The target is a bacterial acyl carrier protein dehydratase.

Target sequence: MSALTLPLPAVELVPQRPPMLLVDELLEWQPGRALARAVVPAAGIWVDADSGVSAEYWIELVAQAMAAANGYDARRAGVAPGGGMLVGVDAFRLLCSPRPGATVLVELEKTFEFGAVKIIRGWVRSVSCKDDRPGDVDLAEVEIKVWEGDMTEEGR

Starting minibinder sequence: NEEEEVELIKKIMKKPTKERKKLLLRVSKKRAEYAGVDFSEFFGDDFDEDNFDFDSDDYPEKKYKLIKKIPNF

The two are predicted to dock like this:
């Protein structure tokens, strides 16, 4: 089993763990683009009692998918993954709320990079269970701003 | 390539709406909850997230450090 062969479990790429961890696997990666898979939670801190996943769920989902892509890139480069700070939500559009337990695909594109600042666009789609047509229903569009400056974790 | 530079500057300078600032704050609150950090200690008991201005001087250094300390990526 190659350490770089995709798909890879997100637990190998990001520090978050259940119940915080929202992403299942990183499926595809290339410079400036990535594809991840997740399962919509049924309960917990991201789920509102009477309306399913909260609006902020989609923001964190895209952020974690990006973190997985970043972890994979660091593994490719043979370095420790750098930290980042979510400093803005530049766009958010909820198109359709999925049922809990739905499998979703998170497609990422880096649309801007200048110094330590990156803007990442995410598109989230549901996966059809019937055919080979994953992502048949668009669910959300998210654009986040990330600062990836010199980060010192815990104790530094 | 001046048009591209102008669009670059617009993206950097773009201010999010109050609604998007609230989304970021809600993410931060849930990250703090997961980490076992008392979010109210940094924002006070009467915190009103509906009227919160993330970019204002009402963000003491402790509150900013809480947001920064929670893993993002």
């Amino acid at each position: 089993m190659s350490a770089l062969t995709l798909p890879l479990p997100a637990v190998e790429l990001v520090p978050q763990r259940p119940p915080m961890l929202l992403v299942d696997e990183l499926l595809e990666w290339q410079p400036g683009r990535a594809l991840a898979r997740a399962v919509v939670p049924a309960a917990g801190i991201w789920v509102d009692a009477d309306s399913g996943v909260s609006a902020e769920y989609w923001i964190e989902l895209v952020a974690q998918a990006m973190a997985a892509a970043n972890g994979y890139d660091a593994r490719r480069a043979g370095v420790a993954p750098g930290g980042g700070m979510l400093v803005g939500v530049d766009a958010f559009r909820l198109l359709c709320s999925p049922r809990p337990g739905a499998t979703v695909l998170v497609e990422l594109e880096k649309t801007f990079e200048f110094g330590a600042v990156k803007i990442i666009r995410g598109w989230v789609r549901s996966v059809s269970c019937k055919d080979d047509r994953p992502g048949d229903v668009d669910l959300a569009e998210v654009e986040i701003k990330v600062w990836e400056g010199d980060m010192t974790e815990e104790g530094r | 390539n001046e048009e591209e530079e102008v669009e670059l500057i617009k993206k950097i300078m773009k201010k999010p709406t109050k609604e998007r600032k609230k989304l970021l704050l809600r993410v931060s609150k849930k990250r703090a909850e997961y980490a076992g950090v008392d979010f109210s200690e940094f924002f006070g008991d009467d915190f009103d997230e509906d009227n919160f201005d993330f970019d204002s001087d009402d963000y003491p250094e402790k509150k900013y450090k809480l947001i920064k300390k929670i893993p993002n990526f």

Nothing here is measured experimentally: the structures and the effects on binding are all computed predictions.

Q: What does the swap p.Arg20Asn do in the binder's second helix?

A: It is predicted to strengthen binding greatly, making this the running best. Arg20 lies against target Val89, Asp90 and Ala91. Asn20 keeps Val89 and hydrogen-bonds to the Asp90 backbone, while binder Lys63 gains a bond to the target's Val87 backbone. The shorter side chain may let the binder settle against this strand.

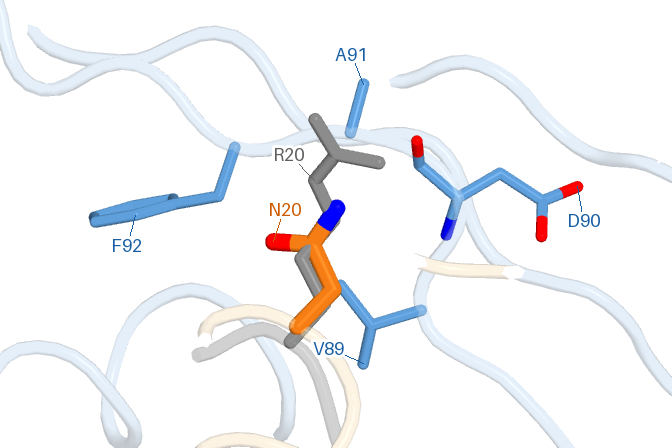
p.Arg20Asn near target Val89 and Asp90, with the old side chain gray, the new one orange and target residues blue. In every panel, a dashed line is a polar contact in that particular model; the discussion ignores those that don't recur across predictions.

Q: Further along that helix, what comes of p.Lys30Arg?

A: A predicted loss. Arginine keeps lysine's salt bridge to target Glu56 and adds one to Asp48, but gives up the Ser54 hydrogen bond and the packing against Ile45. An extra charge pair need not pay for a poorer fit.

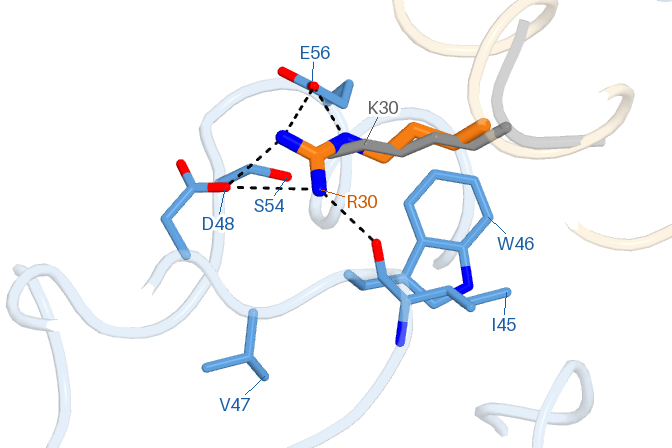
p.Lys30Arg with target Ile45, Asp48, Ser54 and Glu56.

Q: How do p.Leu8Met, p.Lys30Phe, p.Asn72Asp and p.Phe73Lys fare together?

A: The variant is expected to be a weaker binder. Phe30 cannot make lysine's polar bonds to target Ile45, Ser54 and Glu56, and the binder's terminal residue 73 leaves target Met66 and Ala67. No single swap can be blamed.

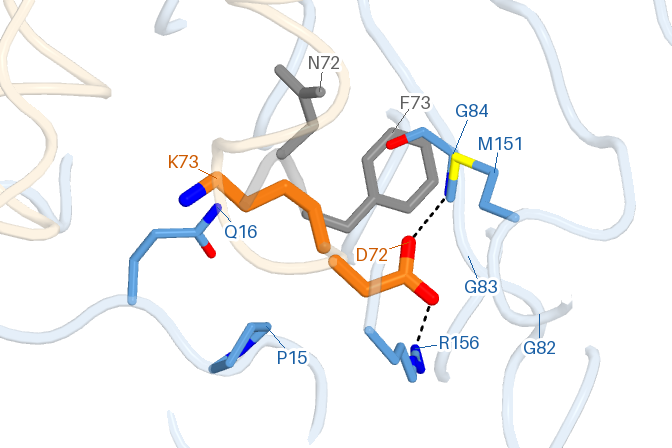
p.Phe73Lys and p.Asn72Asp with target Gln16, Gly83 and Gly84.

Q: What about p.Leu8Val, in the first helix?

A: Predicted binding is essentially unchanged, so Leu8 stays. Valine keeps leucine's contact with target Phe112 and also meets Phe114, suggesting that this aromatic patch accepts either hydrophobic side chain.

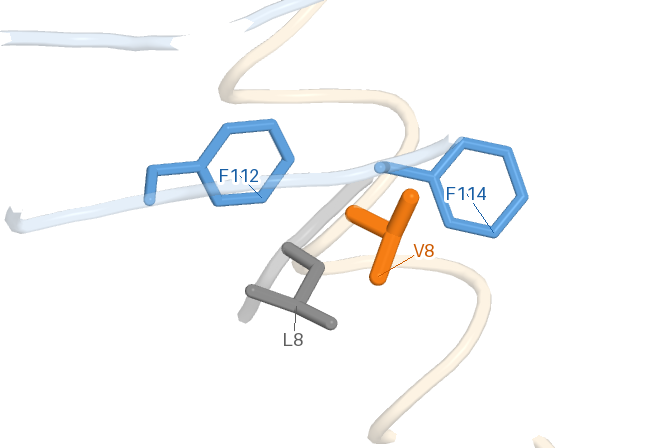
p.Leu8Val beside target Phe112 and Phe114.

Q: What if a trial combines p.Leu24Phe, p.Arg31Met, p.Tyr34Arg and p.Ile67Thr?

A: The predicted loss is large, and the binder cannot be placed reliably, so its new contacts are unknown. In the running best, Leu24 rests on the target's Leu86 to Gly88 strand, Arg31 pairs with target Glu60, Tyr34 covers target Pro19 and Met20, and Ile67 meets target Met85. Disturbing them together probably removes too much support.

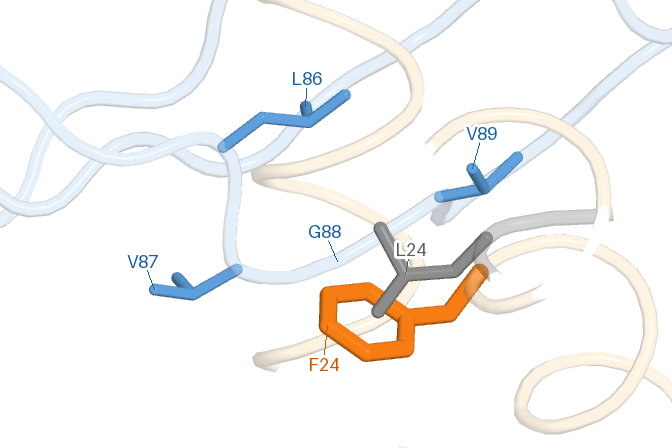
p.Leu24Phe, overlaid on the earlier pose, with target Leu86 to Val89.

Q: How does the aromatic set p.Ile12Phe, p.Pro16Trp, p.Asn72Phe and p.Phe73Tyr compare?

A: It is predicted to bind more weakly. Trp16 hydrogen-bonds to target Asp90 and Tyr73 to target Glu148, but binder position 12 trades target Phe112 and Phe114 for Lys145. The many added contacts do not explain the result.

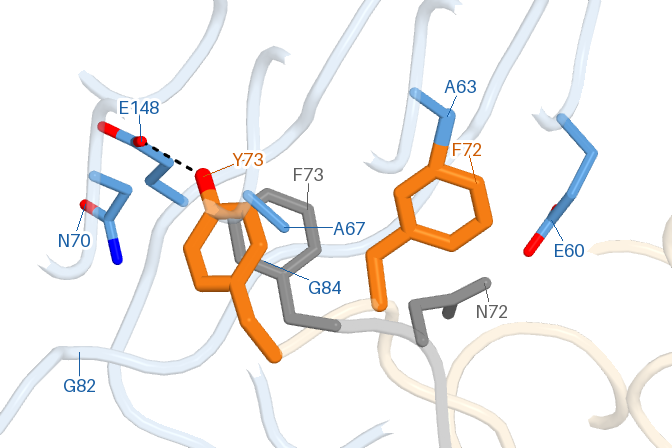
p.Phe73Tyr and p.Asn72Phe with target Ala63, Gly84 and Glu148.

Q: In the fourth helix, what follows from p.Pro71Ala?

A: Neither a gain nor a loss is predicted, and Pro71 remains. Alanine reaches target Met85, where proline has no lasting contact, but binder Tyr34 and Lys68 lose target Pro19 and Met151, respectively. These changes may cancel.

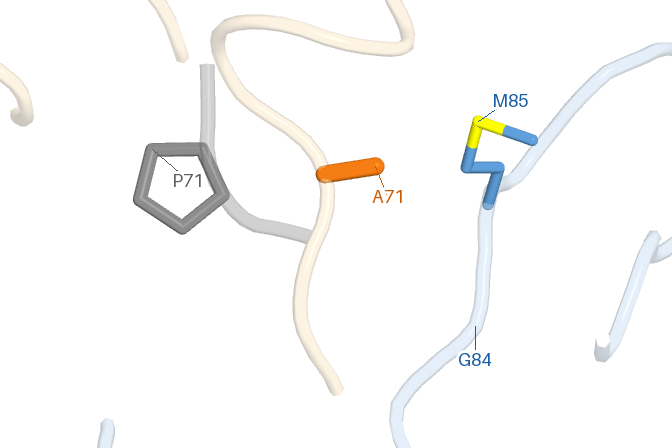
p.Pro71Ala near target Gly84 and Met85.

Q: What do p.Glu5Met, p.Leu8Met, p.Met13Ile and p.Pro16Met do to the first helix and its following loop?

A: Together they are predicted to stabilize the complex, and all enter the running best. Met5 gains target Trp147, position 8 moves from target Phe112 to Phe114, and Met16 lies along target Gly88 and Val89. Ile13 only grazes target Val87, which binder Ile9 and Ile12 now engage. A broader hydrophobic face is the likely shared benefit.

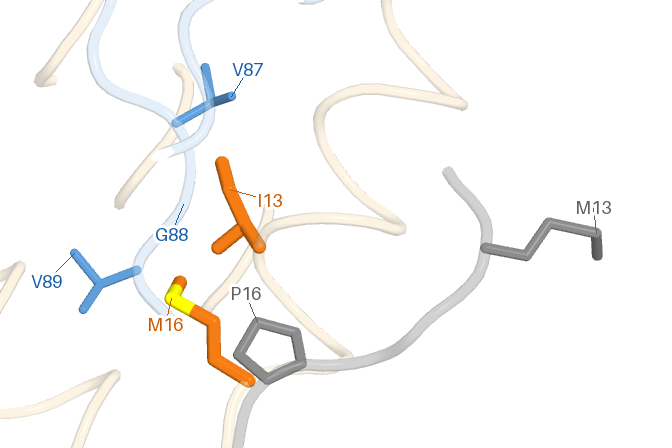
p.Pro16Met and p.Met13Ile with target Val87, Gly88 and Val89.

Q: What happens when p.Met5Arg puts a charge on that face?

A: Predicted binding holds level, and Met5 is retained. Arginine still leans on target Trp147, presumably through its hydrocarbon stem, and its new salt bridge to Asp150 brings no evident benefit.

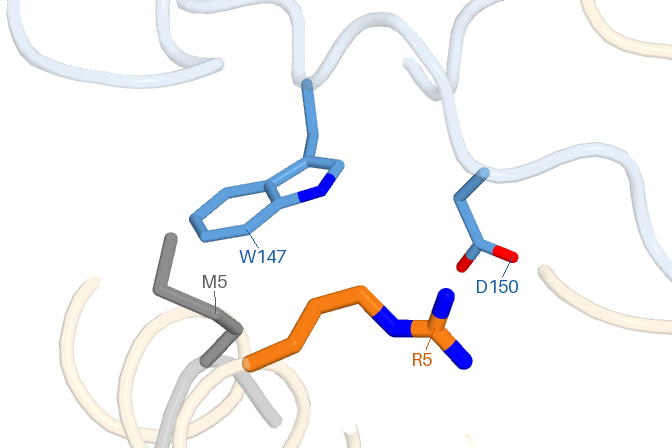
p.Met5Arg with target Trp147 and Asp150.

Q: Where do p.Ile12Leu, p.Asn20Tyr, p.Lys30Met and p.Tyr34Asp lead?

A: To a large predicted loss. Tyr20 spreads along target Val89 to Phe92, Met30 lacks the salt bridge to target Glu56, and Asp34 loses tyrosine's bond to the target's Arg17 backbone. The binder's first helix also sheds contacts. Renewed bulk at position 20 may contribute, though this trial does not isolate it.

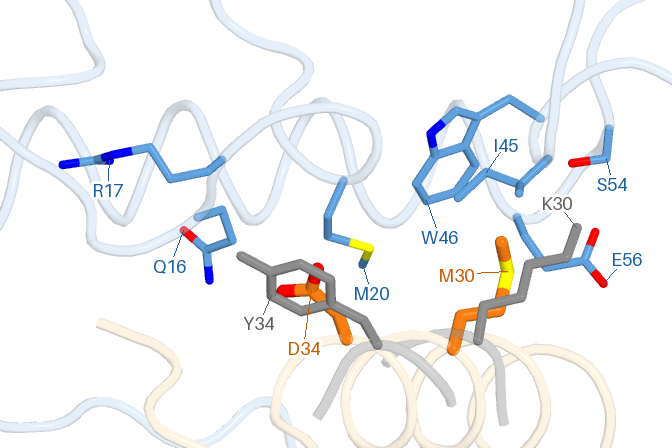
p.Lys30Met and p.Tyr34Asp with target Arg17, Met20 and Glu56.

Q: What does reversing a second-helix charge with p.Arg31Asp do?

A: It is predicted to destabilize the complex severely. Arg31 lies against target Met20 and forms a salt bridge with Glu60, whereas aspartate merely brushes Met20, and the binder shifts. A short acid probably both fails to fill the space and is repelled by Glu60.

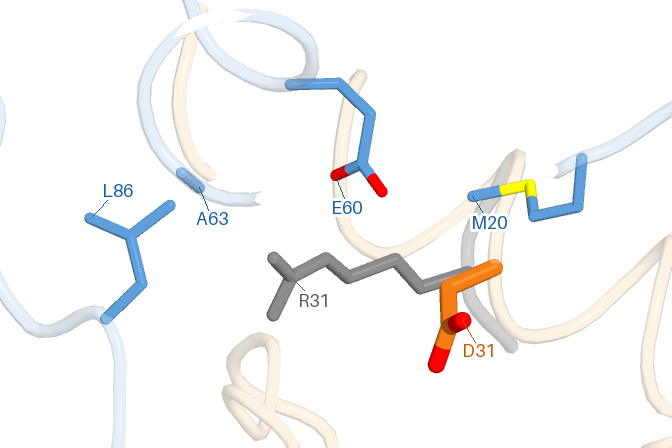
p.Arg31Asp with target Met20 and Glu60.

Q: And p.Met8Trp, p.Leu24Val, p.Arg31Phe and p.Phe73Asn in one trial?

A: This design is expected to be a weaker binder. Trp8 touches more of the target and Val24 keeps leucine's partners, but Phe31 meets target Glu60 without a salt bridge. Asn73 leaves the target's Met66 patch for Arg156, and the binder moves. The missing charge pair is a plausible contributor.

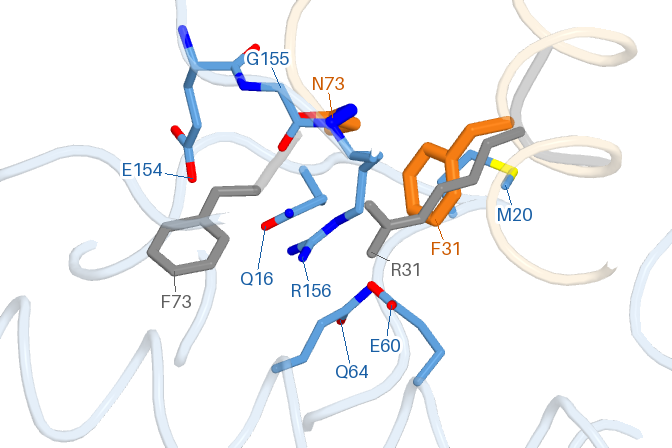
p.Phe73Asn and p.Arg31Phe with target Met20, Glu60 and Arg156, the old binder overlaid on the new pose.

Q: What is the effect of p.Leu23His, p.Lys30Asp, p.Tyr64Ala and p.Ile70Ala?

A: They are predicted to weaken binding sharply. His23 bonds to target Glu56 but loses Ala55, Asp30 retains only target Ile45, and Ala64 gives up target Met151. Position 70 has no stable partner either way. Polarity in Leu23's hydrophobic site and an acid near target Glu56 could both be costly.

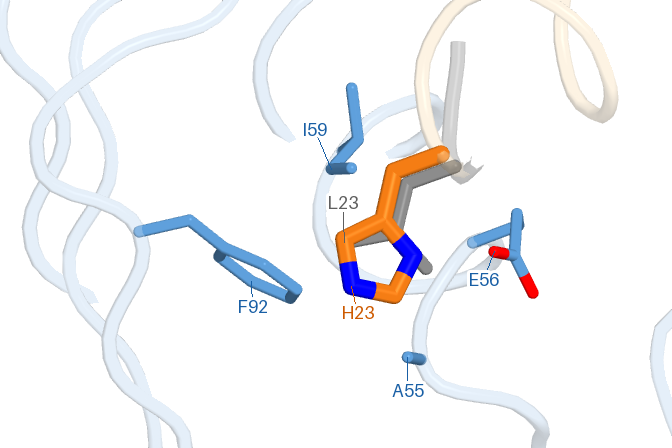
p.Leu23His among target Ala55, Glu56, Ile59 and Phe92.

Q: How does the fourth helix respond to p.Ile67Arg?

A: The variant is predicted to bind far more weakly. Isoleucine rests on target Met85 and Val87. Arginine keeps Met85 and bonds to the Gly84 backbone, but loses Val87. This nonpolar stretch of strand seems to prefer a compact hydrophobic partner.

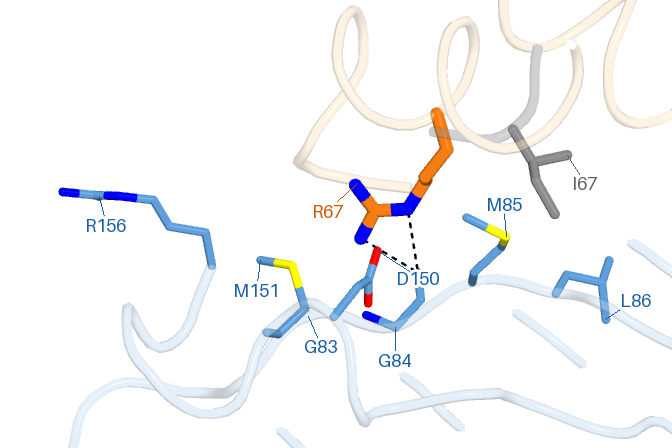
p.Ile67Arg with target Gly84, Met85 and Leu86.

Q: What does p.Lys30Met do by itself?

A: It leaves predicted binding about the same, so Lys30 stays. Methionine loses the bond to the target's Ile45 backbone and the Glu56 salt bridge, yet still sits against Ile45 and Trp46. A positive charge therefore appears dispensable here.

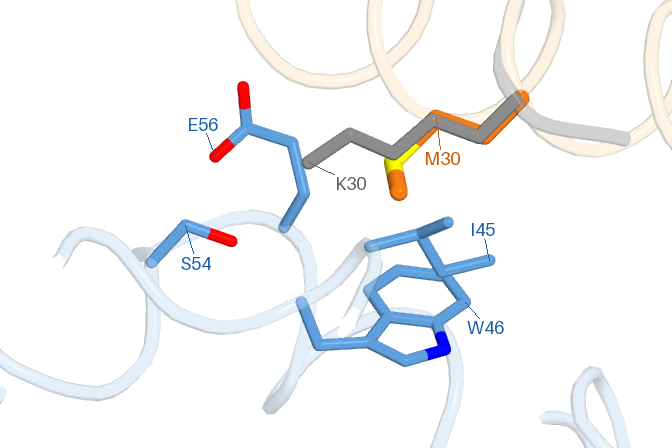
p.Lys30Met with target Ile45, Trp46 and Glu56.

Q: What results from p.Met5Glu, p.Leu25Val, p.Pro71Gly and p.Phe73Lys?

A: A predicted loss. Glu5 still touches target Trp147, positions 25 and 71 have no regular partners, and Lys73 abandons the patch around target Met66. The contacts leave the cause unclear, although glycine can loosen a helix.

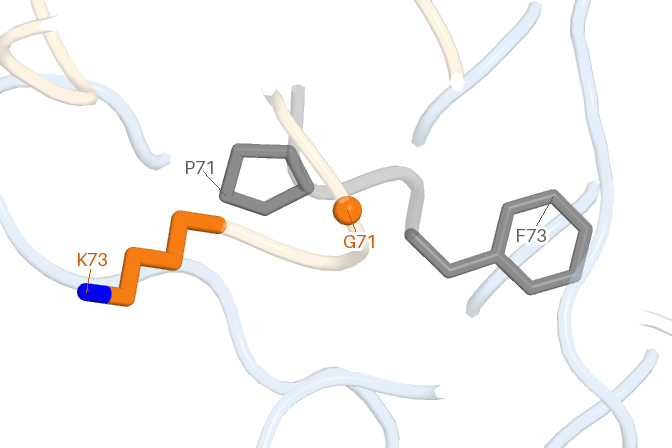
p.Phe73Lys and p.Pro71Gly, the old binder overlaid on the new pose, with no target residue near enough to draw.

Q: How about p.Ile12Arg, p.Ile13Leu, p.Leu24Tyr and p.Phe73Val?

A: A much weaker binder is expected. Arg12 exchanges target Val117 for the like-charged Lys145, Tyr24 bonds to the target's Leu86 backbone but loses Gly88, and Val73 covers less than phenylalanine. Binder Met8 and Ile9 also lose their aromatic partners. Repulsion at position 12 or crowding at 24 may be responsible.

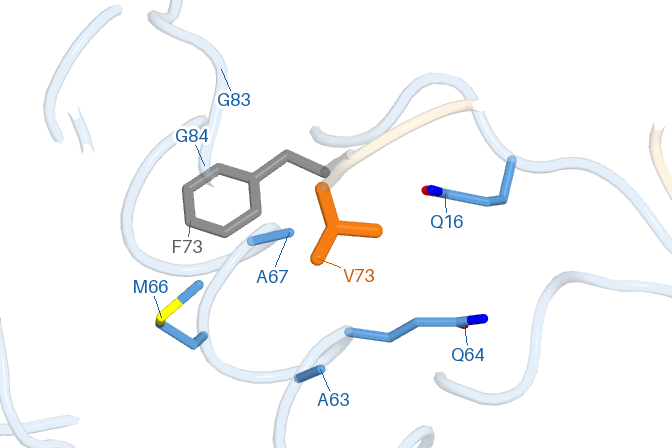
p.Phe73Val with target Ala63, Met66 and Gly84.

Q: What do p.Lys30His, p.Asp58Glu, p.Pro71Ala and p.Phe73Lys do together?

A: The design is predicted to bind more tightly and becomes the running best. His30 keeps lysine's contacts with target Ile45 and Trp46, replacing the Glu56 salt bridge with a hydrogen bond. Ala71 gains target Met85, and binder Arg31 regains target Leu86. Glu58 has no lasting contact, and Lys73 loses all of phenylalanine's. The added packing may outweigh that loss, but no swap can take the credit alone.

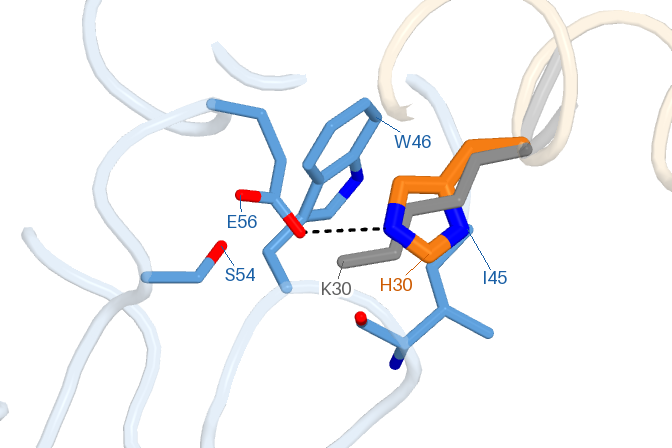
p.Lys30His with target Ile45, Trp46 and Glu56.

That design is the best overall, with a confidently modelled interface and a large predicted gain over the start. It carries p.Glu5Met, p.Leu8Met, p.Met13Ile, p.Pro16Met, p.Arg20Asn, p.Lys30His, p.Asp58Glu, p.Pro71Ala and p.Phe73Lys.

Final sequence: NEEEMVEMIKKIIKKMTKENKKLLLRVSKHRAEYAGVDFSEFFGDDFDEDNFDFDSDEYPEKKYKLIKKIANK

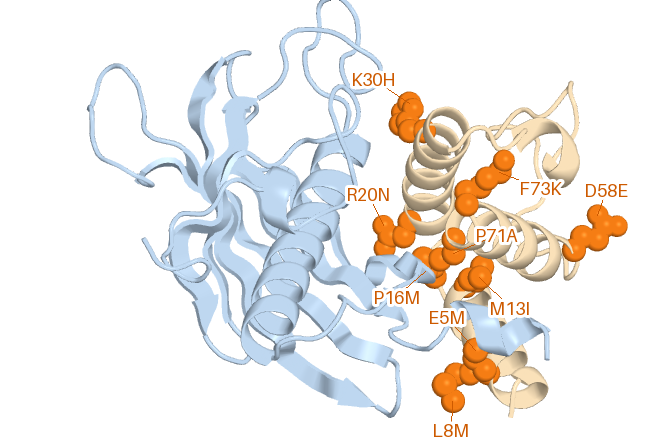
The final complex, with the target pale blue, the binder pale orange and side chains that differ from the start as orange spheres.

The predictions favor a hydrophobic face at binder positions 5, 8, 9, 12 and 16, covering target Val87 to Val89, Phe114, Val117 and Trp147. In the second helix, they favor a small polar Asn20 beside the target's strand backbone, nonpolar Leu23, Leu24 and Val27, a positive Arg31 facing target Glu60, and Tyr34 against target Met20. Position 30 accepts lysine, methionine or histidine, each lying against target Ile45 and Trp46. In the fourth helix, hydrophobic Ile67 suits target Met85.

The clearest things to avoid are an acid at binder position 31 and arginine at 20, 30 or 67. Aromatic bulk at 24 is also suspect, though it is tried only in combination. Added salt bridges or rings do not by themselves promise a predicted gain.